A tyrosine marked this site on the HepT-like domain-containing protein, near the end of a helical stretch rich in arginine, histidine and phenylalanine. Against this target, successive swaps were tried in an 82-residue minibinder. Every structure and outcome here was computed by prediction rather than measured.

Target sequence: MTLASLTILLVREAKELEQTVNLCAARLDRRHEFAASGTEDILADSMAACLHSFYTGLESLLETIAQEFDELPQGTQWHKKLLLLMSSAAPGIRPAVLSESTCAMLDEFRAFRHLFRNLYVHSLRPERIFILAASLEPTWRAVKSDLTEFQQFLEGMNGTGRH

Starting binder: MKEEELEEMMKQFKKKIKRMKKVLKKNEKDPTASKELVDELKEIIEFYIPHQFDMIWQFMRDDDDDDDDDDDEELEEEFLED

That tyrosine, target Y120, initially met the binder's first helix. Helix 2 ran across target F34, I42 and A49, an aspartate-rich loop followed, and helix 3 and the tail lay along the region from target A111 to L132. Each candidate was built on the best design so far, the reference, and compared with it.

## Candidate 1

The modeled complex suggested that H51M, D65Y, D72L and E81N together tightened binding relative to the starting design. In helix 2, M51 kept the histidine's contact with target A49 but left H52, while in the loop Y65 gave up a hydrogen bond to target H79. L72 in helix 3 still leaned on target H114, without the aspartate's hydrogen bond.

In the tail, N81 preserved the backbone pairing with target S123 and exchanged packing against L124 for a hydrogen bond to its backbone. That bond may have helped, as may shedding charge from a very acidic binder, but no swap could be credited alone. All four were carried forward.

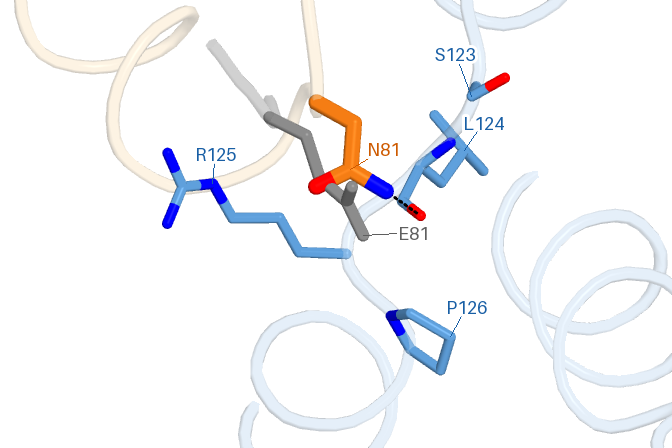
E81N beside target S123, L124, R125 and P126, with the old side chain gray, the new one orange and the target's residues blue. In every panel, a dashed line is a polar contact in that particular model; the discussion ignores those that don't recur across predictions.

## Candidate 2

Given Q12V and F47L, the binder was expected to bind worse. V12 in helix 1 retained the glutamine's contact with target V121 and added H122. In helix 2, F47 had rested against target L23, A49 and C50, whereas leucine only grazed L23 and R27. The smaller side chain probably could not span that nonpolar patch, although binder F13 and K16 also came away from target Y120. Neither swap was kept.

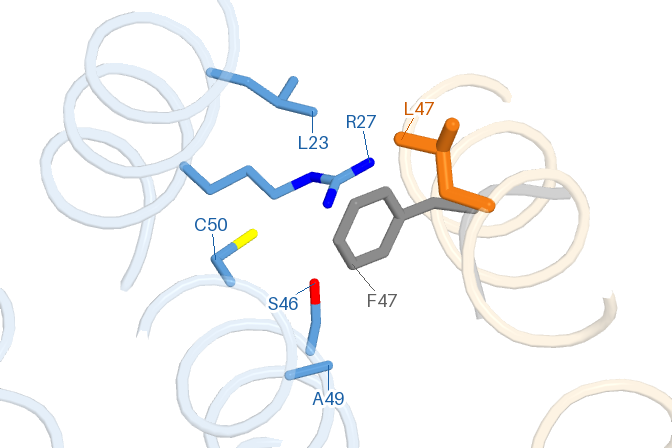
F47L with target L23, R27, S46, A49 and C50.

## Candidate 3

The variant with L80T and N81V was a worse predicted binder than the reference. Both tail positions held their main-chain hydrogen bonds, to target R125 and S123 respectively. However, T80 lost the leucine's contacts with target N118 and H122, and V81 lost the asparagine's bond to the target L124 backbone. Valine has no polar side-chain group to make such a bond, so either loss could have contributed. The reference stayed as it was.

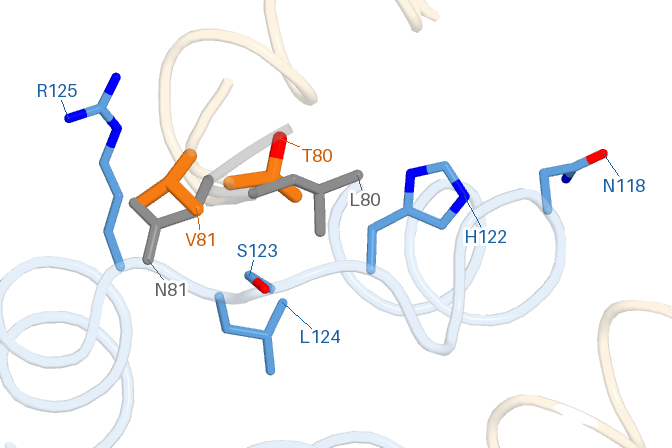
L80T and N81V near target N118, H122, S123, L124 and R125.

## Candidate 4

Relative to the reference, Y48Q with E78Y probably bound better, according to the model. Y48 in helix 2 had lain against target D45, A49 and Y120. Glutamine stayed against A49 and hydrogen-bonded to target R27 and to both the side chain and backbone of S46. A flexible amide that can donate and accept seemed well suited to this polar spot.

In helix 3, Y78 traded a salt bridge with target R128 for a backbone hydrogen bond, remained against that arginine, and removed a negative charge from beside target E108. Either swap could have supplied the gain, and both joined the reference.

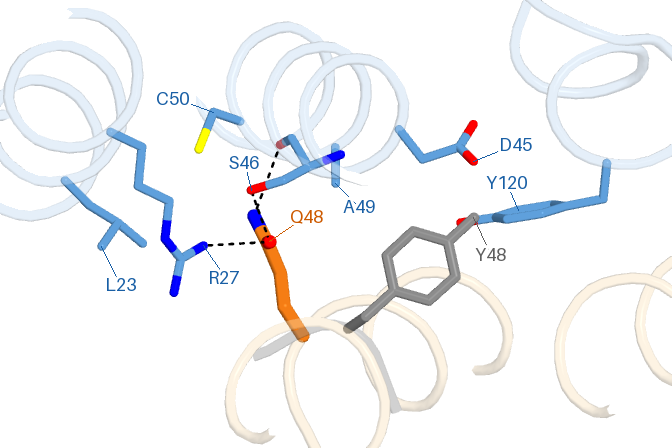
Y48Q among target R27, D45, S46, A49 and Y120.

## Candidate 5

The predicted effect of M20A, Q48S, F59Y and D68E was to reduce binding sharply. A20 in helix 1 still touched target I42 but no longer D45. S48 kept the bond to target R27 and lost S46 and A49, presumably because serine was too short. Y59, late in helix 2, met target R117 in place of F116, while E68 in the loop preserved most of the aspartate's interactions. The shortened side chains were plausible culprits, and the whole set was dropped.

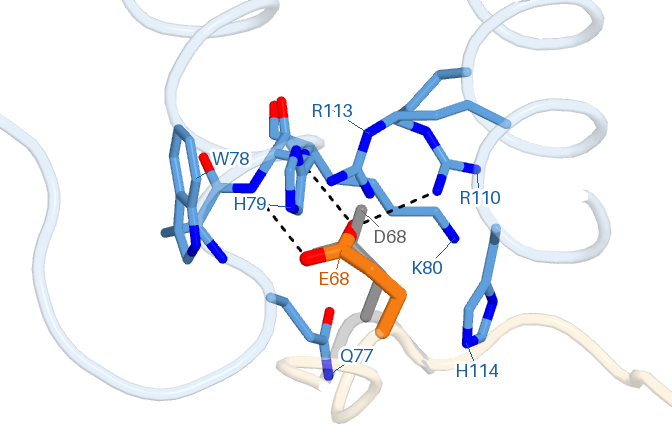
D68E with target Q77, W78, H79, K80, R110 and H114.

## Candidate 6

The sequence containing M9N and D71E bound with about the same computed tightness. Position 9 in helix 1 only brushed the target with either residue. In the loop, D71 had lacked a steady partner, and the longer glutamate reached target A111 and formed salt bridges with K80 and R110. Meanwhile binder D68 gained a bridge to K80 but lost its hold on target R110, Q77 and H79. The loop appeared to redistribute its contacts for no net gain, so the reference stood.

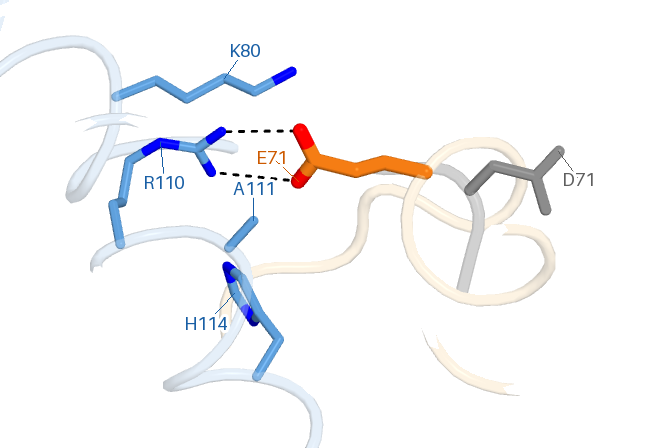
D71E beside target K80, R110, A111 and H114.

## Candidate 7

Modeling suggested that D68Q, L75M, E76T and L80M left binding essentially unchanged. Q68 lost the aspartate's entire network, including bonds to the target backbone from W78 to K80 and the salt bridge with R110. In helix 3, M75 covered target A111 and L115 as leucine had, and T76 maintained the hydrogen bond to target N118.

M80 spread further than leucine, adding target L115, L119 and L124, and binder D71 took up R110. Those gains may have offset the loss, or the D68 network may have been worth less than it looked. None of the swaps was retained.

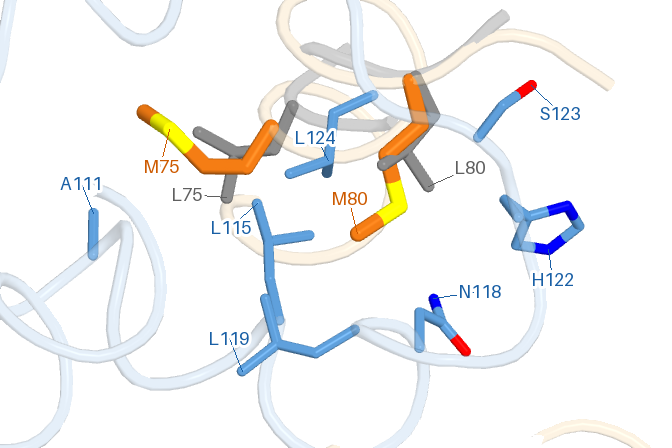
L80M and L75M with target A111, L115, N118, L119, H122 and L124.

## Candidate 8

With Q48R and F79T, the binder was predicted to bind worse. R48 forfeited the glutamine's hydrogen bonds and put a positive charge near target R27. At the end of helix 3, F79 had nestled among target F112, L115, R128, I129 and L132. Threonine left that largely hydrophobic pocket, touching target H122 and keeping a backbone bond to R125. Repulsion and the vacated pocket were both reasonable explanations, and the pair was discarded.

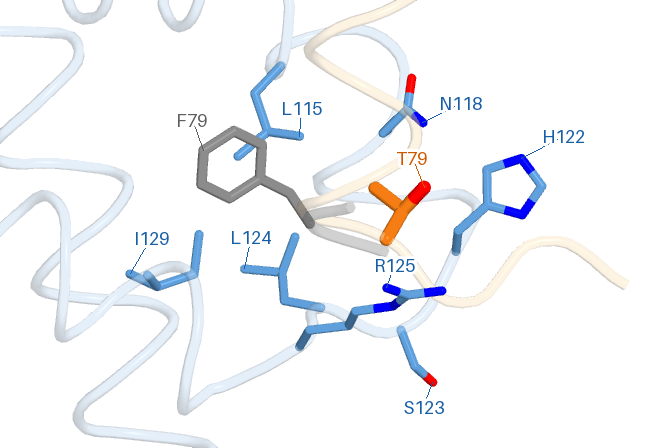
F79T near target L115, N118, H122, R125 and I129.

## Candidate 9

The I44G, D70Y, E76G and L80W variant was a far worse binder in the model. I44 in helix 2 had fitted against target R27, F34, I42 and S46, and glycine held none of them. G76 lost the bond to target N118. In the loop, Y70 exchanged salt bridges with target K80 and R110 for hydrogen bonds to D107 and R110, while W80 kept the leucine's contacts and added target L115.

The binder also shifted on the target. Glycine both removes packing and destabilizes helices, which could account for the damage, though neither glycine was tried alone. The reference was kept.

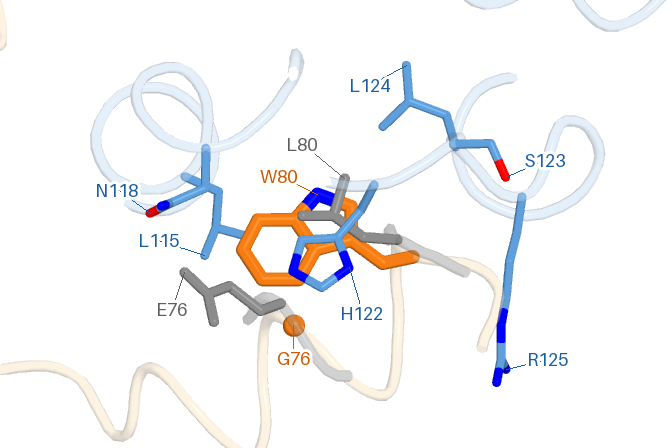
L80W and E76G with target L115, N118, H122 and R125.

## Candidate 10

Against the reference, F53K with D69E was expected to bind much worse. F53 in helix 2 had sat against the ring of target Y120, where lysine found no lasting contact. D69 in the loop had hydrogen-bonded to target Q77 and paired with K80, but glutamate merely skimmed H114. Binder Q52 also lost its bond to target S53. Lost aromatic packing and altered reach in the loop may both have mattered, and neither swap went forward.

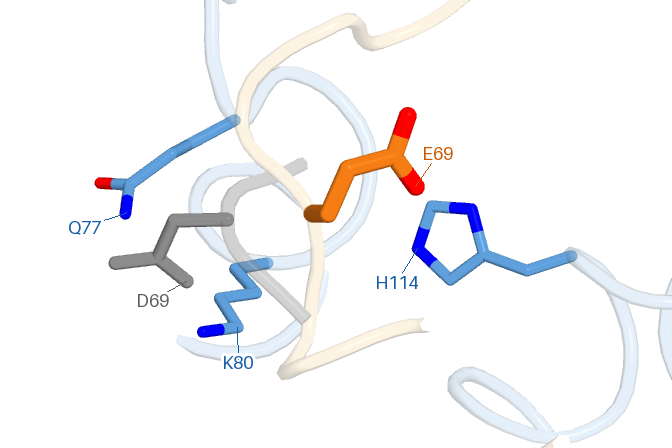
D69E beside target Q77, K80 and H114.

## Candidate 11

What L37K, E40V, Q52M and L80V did to predicted binding was reduce it greatly. Early in helix 2, K37 left target E33 and F34 for a hydrogen bond to S37, and V40 could not replace the glutamate's salt bridges with target R27 and R30. Further along, M52 lost the glutamine's contact with target A49 and its bonds to H52 and S53. V80 kept only its backbone bond to target R125. Stripping polar partners from helix 2 seemed the likeliest cause, and the set was rejected.

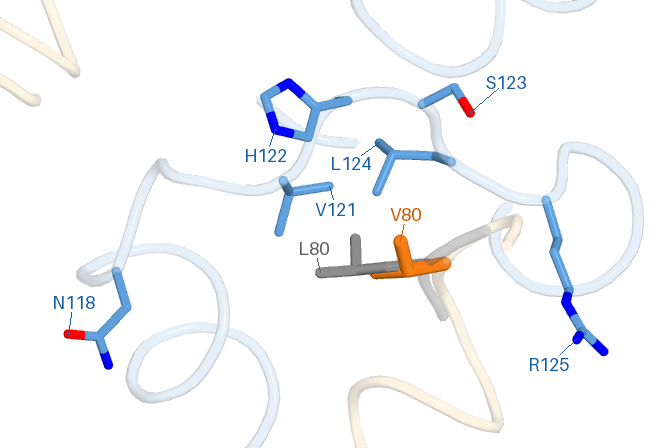
L80V near target N118, V121, H122 and R125.

## Candidate 12

The sequence carrying M60K, D70E, F79Y and L80V bound about as tightly as the reference in the prediction. K60 in helix 2 replaced packing against target F116 and R117 with a bond to the R117 backbone. E70 preserved the salt bridges with target K80 and R110. Y79 stayed in the phenylalanine's pocket, losing target L132 but hydrogen-bonding to E108, which suggested that either aromatic ring could serve.

V80 this time touched target L119 and H122, so valine there did not necessarily bring a large penalty. With no clear gain, the reference remained.

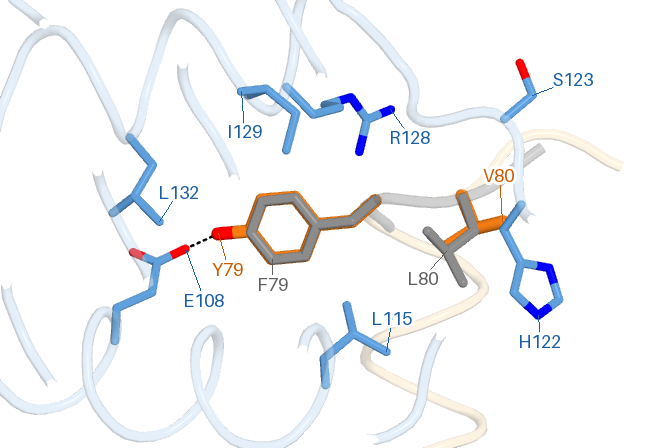
F79Y and L80V among target E108, L115, H122, R128, I129 and L132.

## Candidate 13

The modeled complex indicated that I49S and E76L loosened binding. I49 in helix 2 had spanned target D45 and Y120, and the small, polar serine held neither. Binder F53 lost Y120 as well. L76 lay against target L115 and N118 but could not make the glutamate's hydrogen bond to N118. Thinner packing around the tyrosine or the missing bond could explain the decline, and both swaps were set aside.

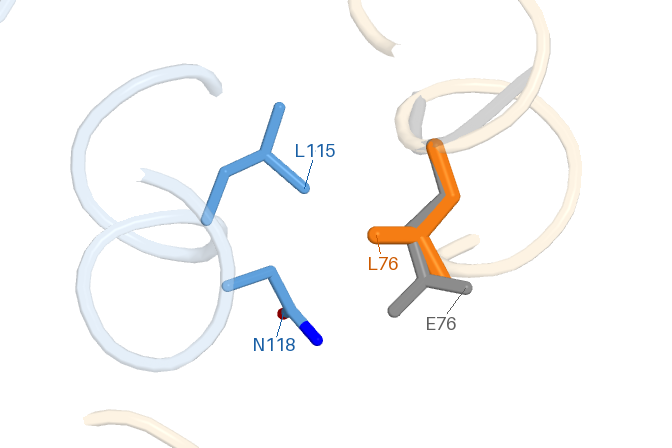
E76L with target L115 and N118.

## Candidate 14

Given I45Q and Q52T, the binder was expected to bind far worse. Both sat in helix 2. Q45 lost the isoleucine's hydrophobic contact with target I42. T52 touched target Y120 instead of A49 and no longer bonded to H52 or S53. Threonine probably lacked the reach for those bonds, just as methionine had lacked the chemistry, although neither was tested in isolation. The pair was not kept.

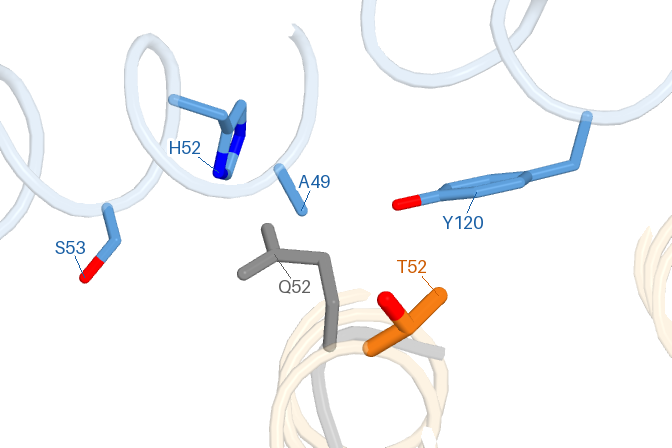
Q52T beside target A49, H52, S53 and Y120.

## Candidate 15

The variant with Q48R, D66N, E76D and F79R was a much poorer predicted binder than the reference. R48 again sat near the like charge of target R27. In the loop, neutral N66 lost the salt bridge to target R113 and the bond to H114, and the shorter D76 no longer held target N118. R79 abandoned the hydrophobic pocket and made only glancing contact with target N118, S123 and R125. Adding positive charge against an arginine-rich surface probably compounded these losses, and none of the swaps was adopted.

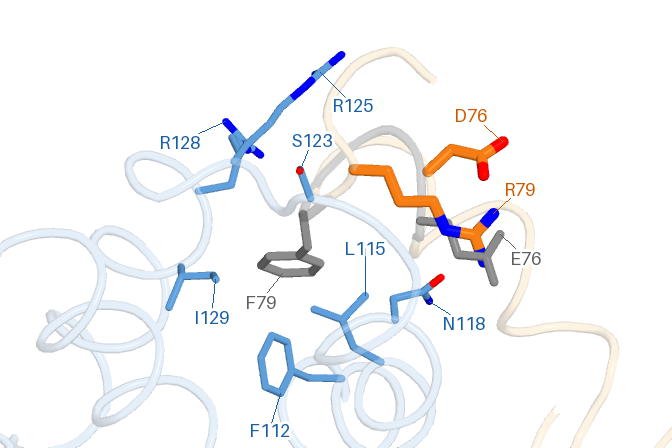
F79R and E76D with target F112, L115, N118, R125, R128 and I129.

## The resulting design

The best design was candidate 4, which carried H51M, D65Y, D72L and E81N together with Y48Q and E78Y. It was predicted to bind better than the start, and its interface was modeled with confidence.

Final binder: MKEEELEEMMKQFKKKIKRMKKVLKKNEKDPTASKELVDELKEIIEFQIPMQFDMIWQFMRDDDYDDDDDDLEELEEYFLND

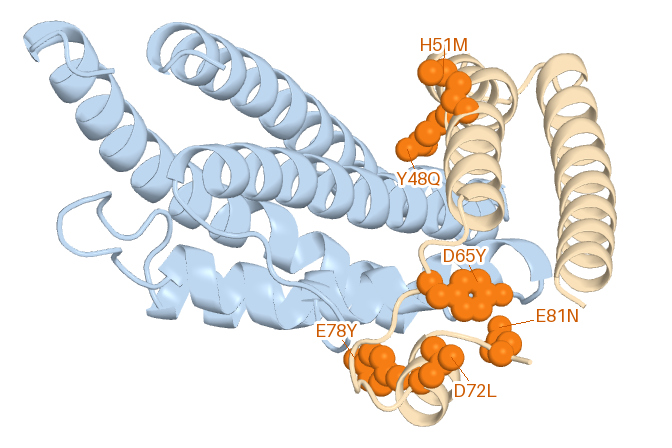
The final complex, with the target pale blue, the binder pale orange and the side chains that differ from the start as orange spheres.

Because swaps always came in groups, the preferences at single positions remained inferences. Along binder helix 2, the predictions favored substantial hydrophobic side chains: I44 and I45 against target I42, phenylalanine at 47, and I49 and F53 around target Y120. Among these they favored polar groups of suitable reach, namely E40 facing target R27 and R30, Q48 bonding to R27 and S46, and Q52 bonding to H52 and S53.

At the binder's far end, they favored an aromatic ring at 79 in the pocket by target F112 and L115, a side chain at 76 that bonded to target N118, and an asparagine at 81 able to meet the target backbone. Position 80 was more tolerant, and the acidic loop could share target K80 and R110 among different residues. The predictions argued against arginine at 48 or 79, glycine in the contacting helices, small or polar replacements for the hydrophobic anchors, and any loss of the glutamines at 48 and 52.